A nanobody against Umboniibacter thioredoxin

A mostly helical protein surface that mixes exposed hydrophobic side chains with amides, carboxylates and open backbone poses a chemical problem: a binder must cover the greasy parts while replacing the hydrogen bonds that the polar parts make to water. Here the surface belongs to thioredoxin from Umboniibacter, and the binder is a 114-residue nanobody. Every structure and outcome below is a computed prediction, not a measurement.

Target sequence: MTKFPYLIEADAVQDLLANNGTAVINLVAAWCPDCYEAQAANIDALRSPLVEDGVLFANLLVQEHKHEYLSPLHQALTLGFGGHGFPRTVLILNGEPVSSDNVEITDETALNQLASSFLQLIK

Starting nanobody: QVQLVESGGGLVQAGGSLRLSCAASGSIANANLVGWYRQAPGKQRELVAAIIGNKYLVYADSVKGRFTLSRDNAKNTVYLQMNSLKPEDTAVYYCNVYLGSDYWGQGTQVTVSS

Folding the sequences together gives this model.
């Protein structure tokens, strides 16, 4: 079973929302090949520019099995960020999910462009 | 340990309104999640509405604009105002609170007739 690096717990994501935090949270599912293979192969194109500018990047695992969330909080966070569809890449800016409709972005160039767009929103 | 008791369900005609209440036996002011889920016969339980971190409101697409989640922390009570009810809203509605653990109520039946 492939582990996702850079994991964050759902409680910590809730804390980011509650405390007006800023981070890029990538919602992933363990059953989803776009998550653990396609995007994972290119994830540094998204992560590296963010980390260089001091922006937290983390993966939130929400499902081990299709159609079943790890907890009610995982389900609520997923719906709050736009619903079912993985990987889903979300910018939380000052406690608000301001860019959340980035679904199945797995291509290296597209991931790098997404990082640039996020950094522009933060500025 | 928090106990949750739902009330306010019942039979209503389509287009009507109901207000659900969820009374908690203790403080829910610091809950990571307070919200409502529903389960129709033969379907899985689905999120209806929630407040995450006392701040971020989430609604299922099927209820946006029709349902309103609110809370009264002084009464340790969570409300769901349901307007413009449709037959597809027929379900058992469950209150959920996450406060270190998940707490669930027993459920209240909502039936919407055509």
């Amino acid at each position: 079973m492939t582990k996702f690096p850079y994991l964050i717990e759902a409680d910590a994501v809730q804390d980011l929302l509650a405390n007006n935090g800023t981070a890029v949270i990538n919602l992933v599912a363990a059953w989803c090949p776009d998550c653990y293979e396609a995007q994972a192969a290119n994830i540094d194109a998204l992560r590296s520019p963010l980390v260089e500018d001091g922006v937290l990047f983390a993966n939130l695992l929400v499902q081990e099995h299709k159609h079943e969330y790890l907890s009610p909080l995982h389900q609520a966070l997923t719906l709050g960020f736009g619903g079912h569809g993985f990987p889903r890449t979300v910018l939380i800016l000052n406690g608000e999910p301001v860019s959340s409709d980035n679904v199945e972005i797995t291509d290296e160039t597209a991931l790098n462009q997404l990082a640039s767009s996020f950094l522009q929103l933060i500025k | 340990q928090v106990q949750l008791v739902e009330s306010g369900g019942g039979l209503v005609q389509a287009g009507g309104s109901l207000r659900l209440s969820c009374a908690a036996s203790g403080s829910i002011a610091n809950a990571n999640l307070v919200g409502w889920y529903r389960q129709a016969p033969g379907k899985q339980r689905e999120l209806v509405a929630a407040i995450i971190g006392n701040k971020y409101l989430v609604y299922a697409d099927s209820v946006k604009g029709r349902f309103t989640l609110s809370r009264d922390n002084a009464k340790n009570t969570v409300y769901l105002q349901m307007n413009s009810l449709k037959p597809e809203d027929t379900a058992v509605y469950y209150c959920n609170v996450y406060l270190g653990s998940d707490y669930w109520g027993q459920g209240t039946q909502v039936t919407v007739s055509s």

Numbering runs sequentially along each chain, not by an antibody scheme. All swaps are in the binder, and each mutant is built from and compared with the template, the best design so far.

The first mutant combines Leu33 to Gly in CDR1 with Gly53 to Tyr in CDR2. Leu33 rests on the target's Pro72 and Leu73, while Gly53 grazes its Gln14 and Ala18. The mutant is predicted to be a far weaker binder. No reliable pose emerges; lost leucine packing or crowding by the tyrosine could be responsible.

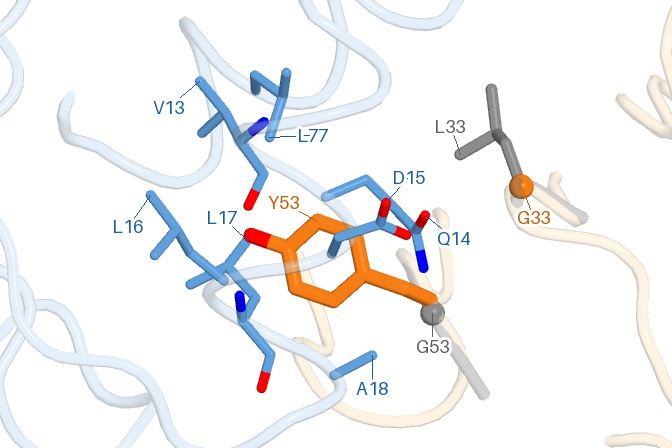
Leu33 to Gly and Gly53 to Tyr, overlaid on the template's pose near target Gln14 and Ala18, with old side chains gray, new ones orange and target residues blue. Each close-up shows one of several predicted models, with close polar atoms joined by dashes; a bond that most other predictions lack is treated as absent in the text.

Next, Leu33 to Gly alone removes the side chain that lies against the target's Pro72 and Leu73. The predicted outcome is tighter binding, and this becomes the template. Gly33 only brushes target Gln14, but binder Asn32 gains a hydrogen bond to target Asp15 and contact with Ala18, while binder Tyr37 loses its bond to the Pro72 backbone. The interface appears to resettle favorably, which implicates Tyr53 in the previous result.

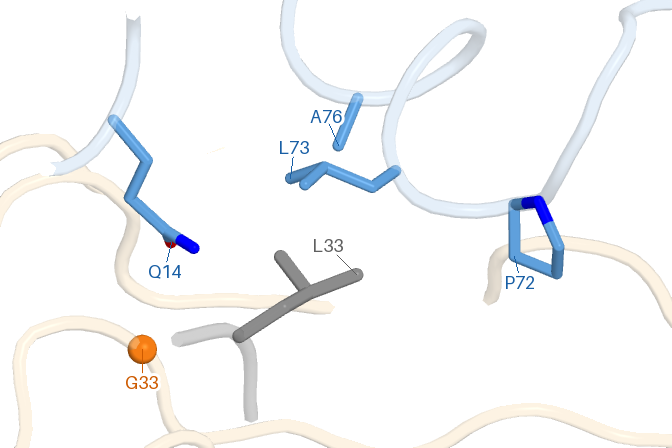
Leu33 to Gly beside target Gln14, Pro72 and Leu73.

In CDR3, Tyr98 to His comes with Ser101 to Thr. Tyr98 lies against the target's Asp11; Ser101 has no steady contact. The pair is a predicted improvement and is carried forward. His98 hydrogen-bonds to Asp11 and also reaches target Leu73, while Thr101 stays clear. The binder's Gly33 backbone now bonds to Gln14, and Tyr37 regains its bond. An imidazole suits a carboxylate, so His98 is the plausible contributor, though it is not tested alone.

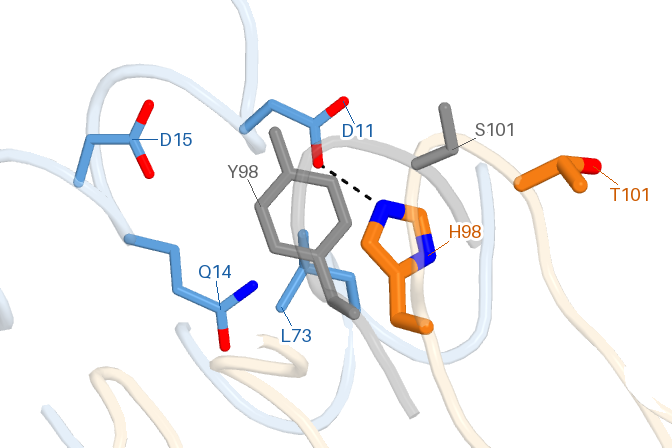
Tyr98 to His and Ser101 to Thr, with target Asp11 and Leu73.

Tyr56 to Asn is paired with Asp102 to Ser. Tyr56 covers the target's Leu17 and Gly95 through Pro97, bonding to the Gly95 backbone; Asp102 sits against target Pro72. This mutant is a much weaker binder in the model. Both smaller residues only skim their former partners, and the Gly33 bond to Gln14 disappears. Thinner packing at either position could explain it.

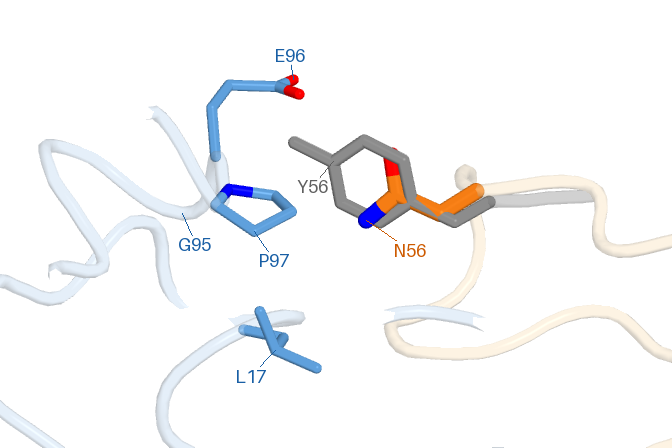
Tyr56 to Asn near target Leu17, Gly95, Glu96 and Pro97.

Gly53 to Thr adds a branched side chain where the template's backbone hydrogen-bonds to the target's Gln14. Binding is expected to be much looser. Thr53 presses on Gln14 and Ala18, but the backbone bonds from binder positions 53 and 33 are lost, although Asn32 forms one instead. The side chain probably disturbs the loop's close approach to the helix.

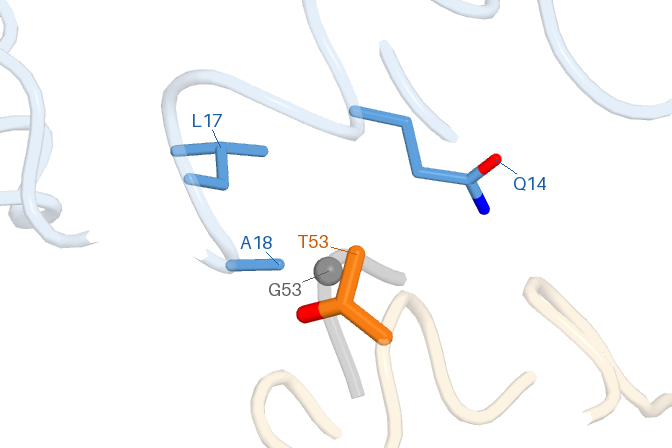
Gly53 to Thr against target Gln14, Leu17 and Ala18.

Gly53 to Pro is combined with Asn96 to His. Gly53 bonds to the target's Gln14, and binder Asn96 lightly touches its Pro72. Together they are a large predicted setback, with no dependable pose. Proline restricts the backbone and lacks an amide hydrogen, while histidine adds bulk, so either may interfere.

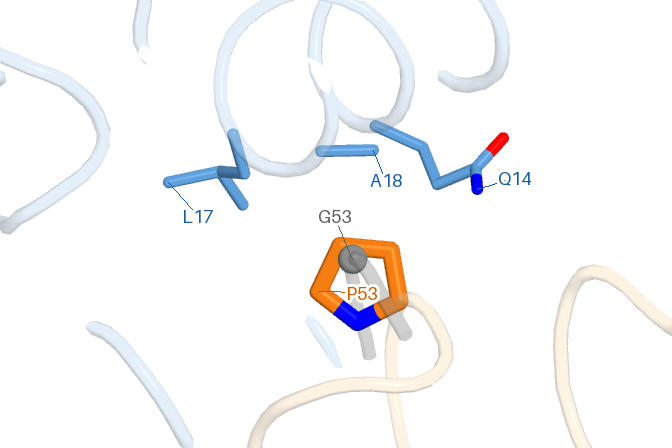
Gly53 to Pro near target Gln14, Leu17 and Ala18.

Gly33 to Lys comes with Asn54 to Gly. The Gly33 backbone bonds to the target's Gln14; Asn54 has no lasting partner. The mutant is predicted to be the stronger binder and becomes the template. Lys33 lies on target Leu73, Gly54 stays out of contact, and binder Asn32 loses its bond to Asp15. Lysine's flexible chain may cover Leu73 more comfortably than the original leucine, or Gly54 may relax CDR2; their effects cannot be separated.

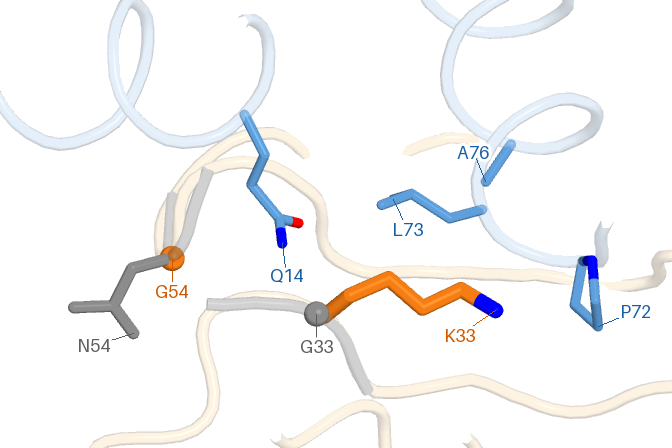
Gly33 to Lys and Asn54 to Gly, with target Gln14, Pro72 and Leu73.

Tyr56 to Ile replaces the ring that spans the target's Leu17 and Gly95 through Pro97 and bonds to the Gly95 backbone. The computed outcome is tighter binding, and the swap is kept. Ile56 retains only the Leu17 contact. A snug aliphatic fit against that leucine may matter more than the ring's reach or its hydrogen bond.

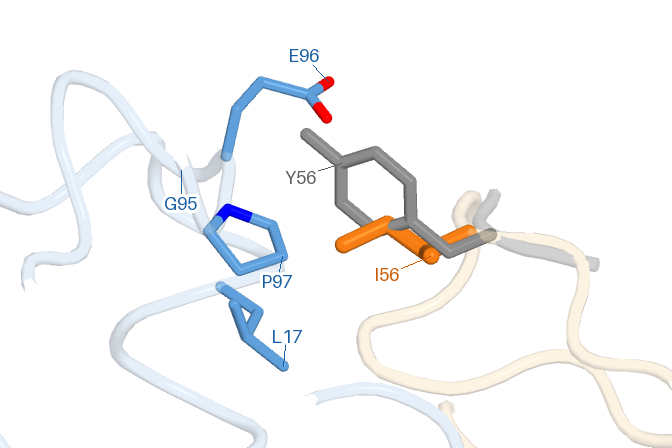
Tyr56 to Ile beside target Leu17, Gly95, Glu96 and Pro97.

Val34 to Met changes a CDR1 residue with no steady target contact. The swap is predicted to be about neutral, and the template stands. Met34 also stays off the target, consistent with a position that contributes little directly.

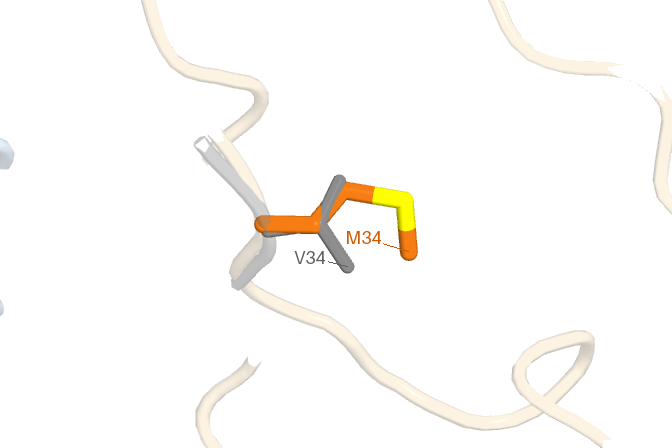
Val34 to Met, with no target residue close enough to draw.

Asn32 to Ile is paired with Tyr59 to His. Asn32 rests on the target's Gln14, and Tyr59 grazes its Leu79. The mutant is modelled as the weaker binder. Both new residues make the same contacts as the old, so these do not explain the drop.

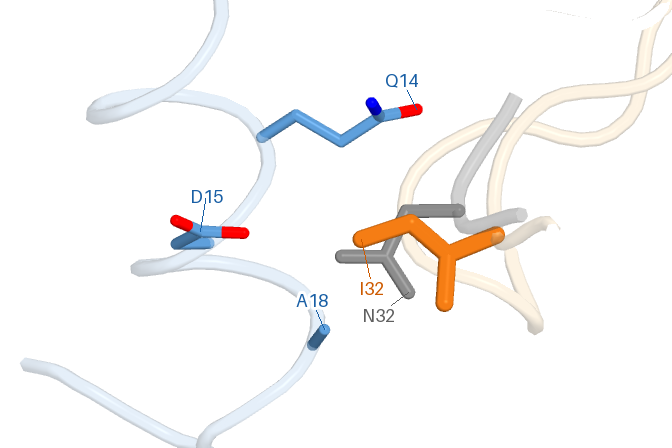
Asn32 to Ile near target Gln14, Asp15 and Ala18.

Asn32 to Ser comes with Lys55 to Leu. Asn32 touches the target's Gln14, while Lys55 hydrogen-bonds to its Asn20 and Leu17 backbone and lies against Gly95. The prediction is far looser binding. No trustworthy pose results. Leucine cannot supply the lysine's hydrogen bonds, a likely cost, though the serine may contribute.

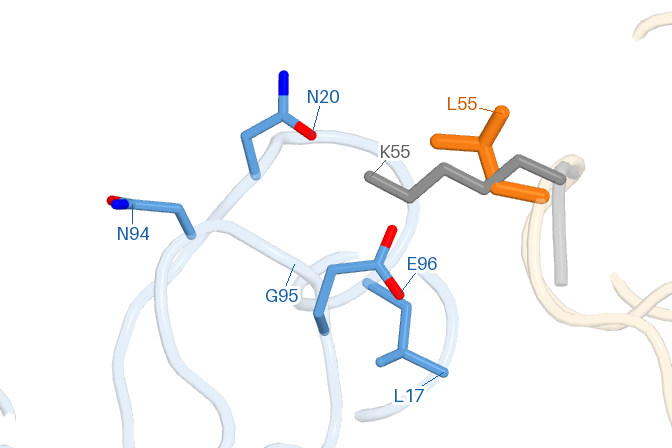
Lys55 to Leu, overlaid on the template's pose near target Leu17, Asn20 and Gly95.

Ala50 to Pro and Tyr59 to Asp alter residues that just brush the target's Ala76 and Leu79, respectively. The pair is a major computed setback, and the complex has no well-defined pose. Proline may distort the strand supporting CDR2, and aspartate brings charge near a hydrophobic patch.

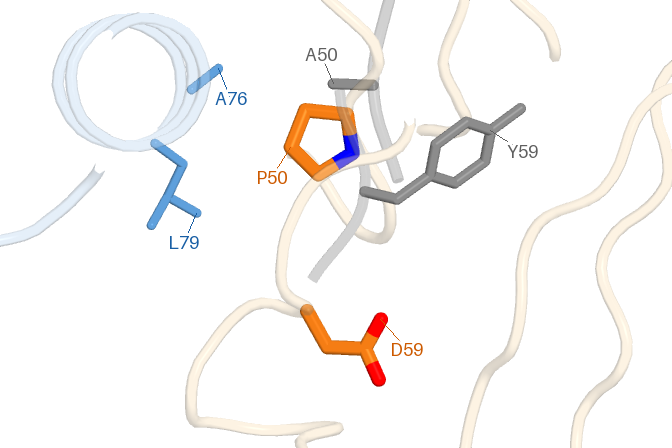
Ala50 to Pro and Tyr59 to Asp, with target Ala76 and Leu79.

Lys55 to Asp reverses the charge of the residue that engages the target's Asn20, Gly95 and Leu17 backbone. This mutant is the weaker binder by prediction. Asp55 makes no steady contact, and a new backbone bond from binder Asn32 to Gln14 does not compensate. Leu17 ends a target helix, where exposed carbonyls probably favor a long, positive hydrogen-bond donor.

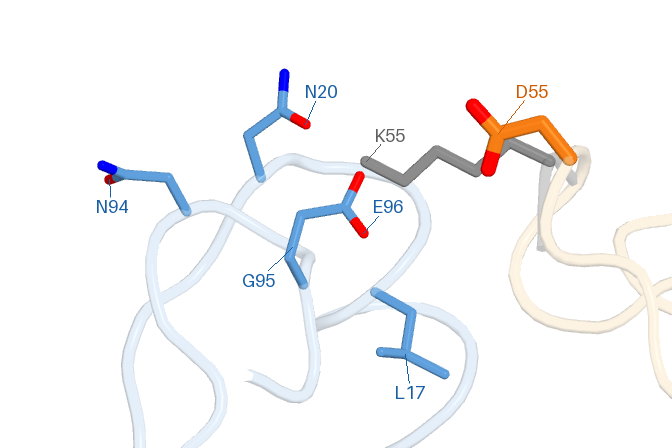
Lys55 to Asp near target Leu17, Asn20 and Gly95.

Lys33 to Phe is made together with Lys55 to Phe. Lys33 covers the target's Leu73, and Lys55 bonds to its Asn20 and Leu17 backbone. Expected binding is much looser, with no credible pose. Phe55 cannot donate those bonds, and a rigid ring at 33 may fit poorly; the blame cannot be divided.

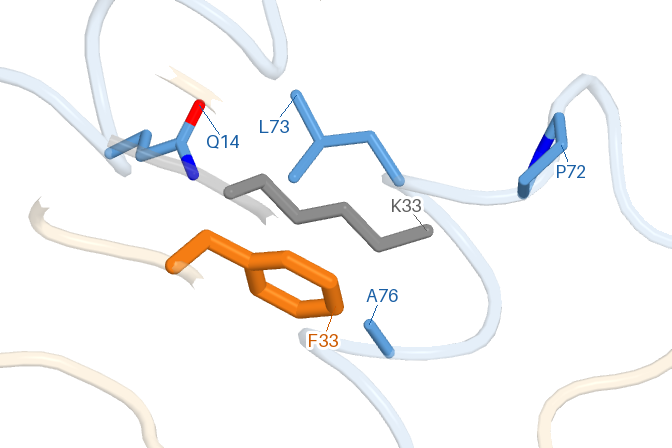
Lys33 to Phe near target Gln14, Pro72 and Leu73.

Gly53 to Ala adds just a methyl group to the residue whose backbone bonds to the target's Gln14. It is a large predicted setback. Ala53 meets target Leu17 and Ala18 but loses that bond, and binder Ile52 shifts from Leu17 to Gln14. As with threonine, a side chain here seems to unseat the loop.

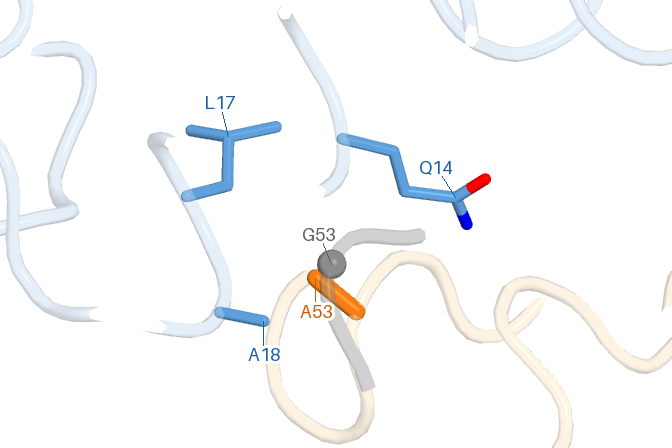
Gly53 to Ala against target Gln14, Leu17 and Ala18.

Asn96 to Leu makes a binder position at the fringe of the target's Pro72 hydrophobic. The mutant is predicted to be a far weaker binder. It yields no reliable pose. So light a contact does not explain this; Asn96 may help shape the nanobody's binding face.

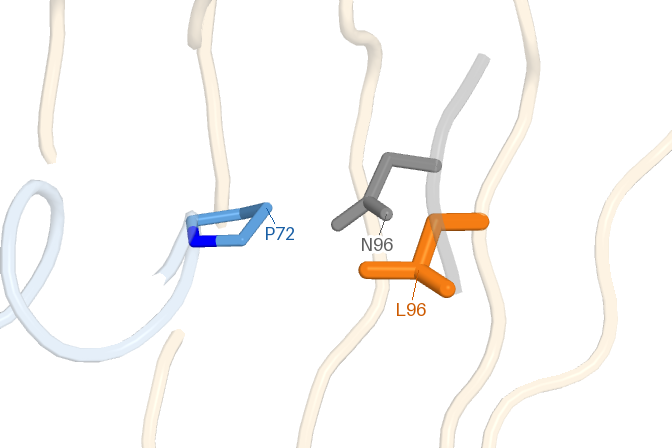
Asn96 to Leu beside target Pro72.

Ile56 to Lys replaces the side chain nestled against the target's Leu17. The modelled outcome is looser binding. Lys56 leaves Leu17 for target Gly80 and Pro97, supporting the inference that hydrophobic contact with that leucine is what this position offers.

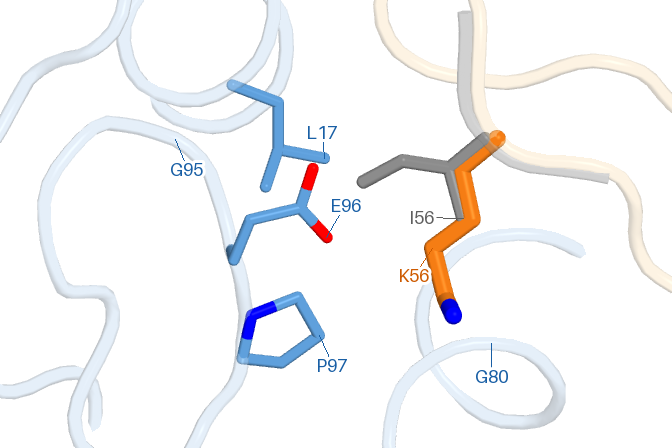
Ile56 to Lys among target Leu17, Gly80 and Pro97.

Gly53 to Phe is combined with Gly100 to Ser. Gly53 bonds to the target's Gln14, and Gly100 skims its Asp11. The pair is a severe predicted setback, leaving no convincing pose. The serine is not isolated, but a ring at 53 likely crowds a spot where even alanine is costly.

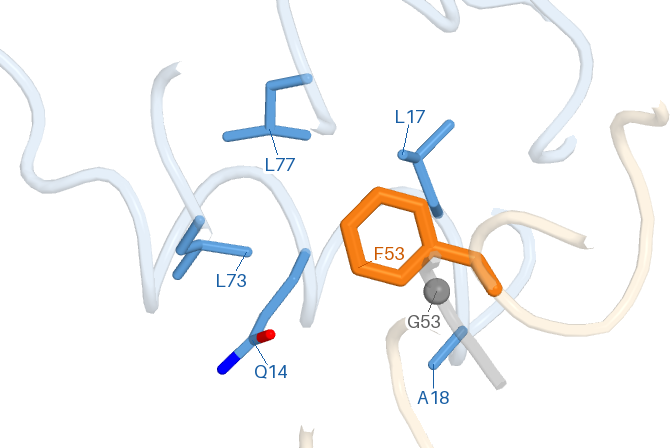
Gly53 to Phe near target Gln14, Leu17 and Ala18.

The best design overall is the template that follows Tyr56 to Ile. Relative to the start it carries Leu33 to Lys, Asn54 to Gly, Tyr56 to Ile, Tyr98 to His and Ser101 to Thr. It is predicted to bind far better, and its interface is modelled with confidence.

Final nanobody: QVQLVESGGGLVQAGGSLRLSCAASGSIANANKVGWYRQAPGKQRELVAAIIGGKILVYADSVKGRFTLSRDNAKNTVYLQMNSLKPEDTAVYYCNVHLGTDYWGQGTQVTVSS

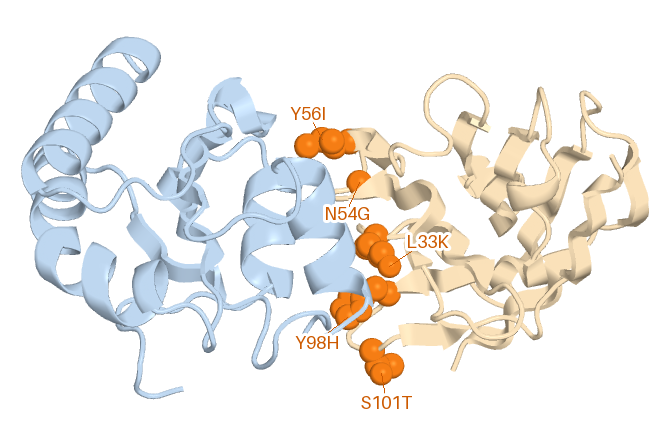
The whole final complex, with the target pale blue, the binder pale orange and side chains that differ from the start as orange spheres.

Against this target, the predictions favor a CDR2 that lies close to the helix bearing Gln14 and Leu17. The binder does best with glycine at 53, bonding through its backbone to Gln14, a long positive donor such as Lys55 for Asn20 and the Leu17 backbone, and aliphatic Ile52 and Ile56 against Leu17. His98, a polar ring facing target Asp11, and flexible Lys33 over target Leu73 are also favored, though each arrives with a second swap. On the neighboring helix, binder Tyr37, Asp102 and Trp104 surround Pro72, while Leu47 and Val58 cover Leu79; of these, only Asp102 is varied, and never alone.

The predictions argue against any side chain at binder position 53, an acid at 55, lysine at 56 and leucine in place of Asn96. With less certainty, they also disfavor hydrophobic residues at 55 and proline in CDR2. Close fit and well-matched polar partners appear to count for more here than added contact.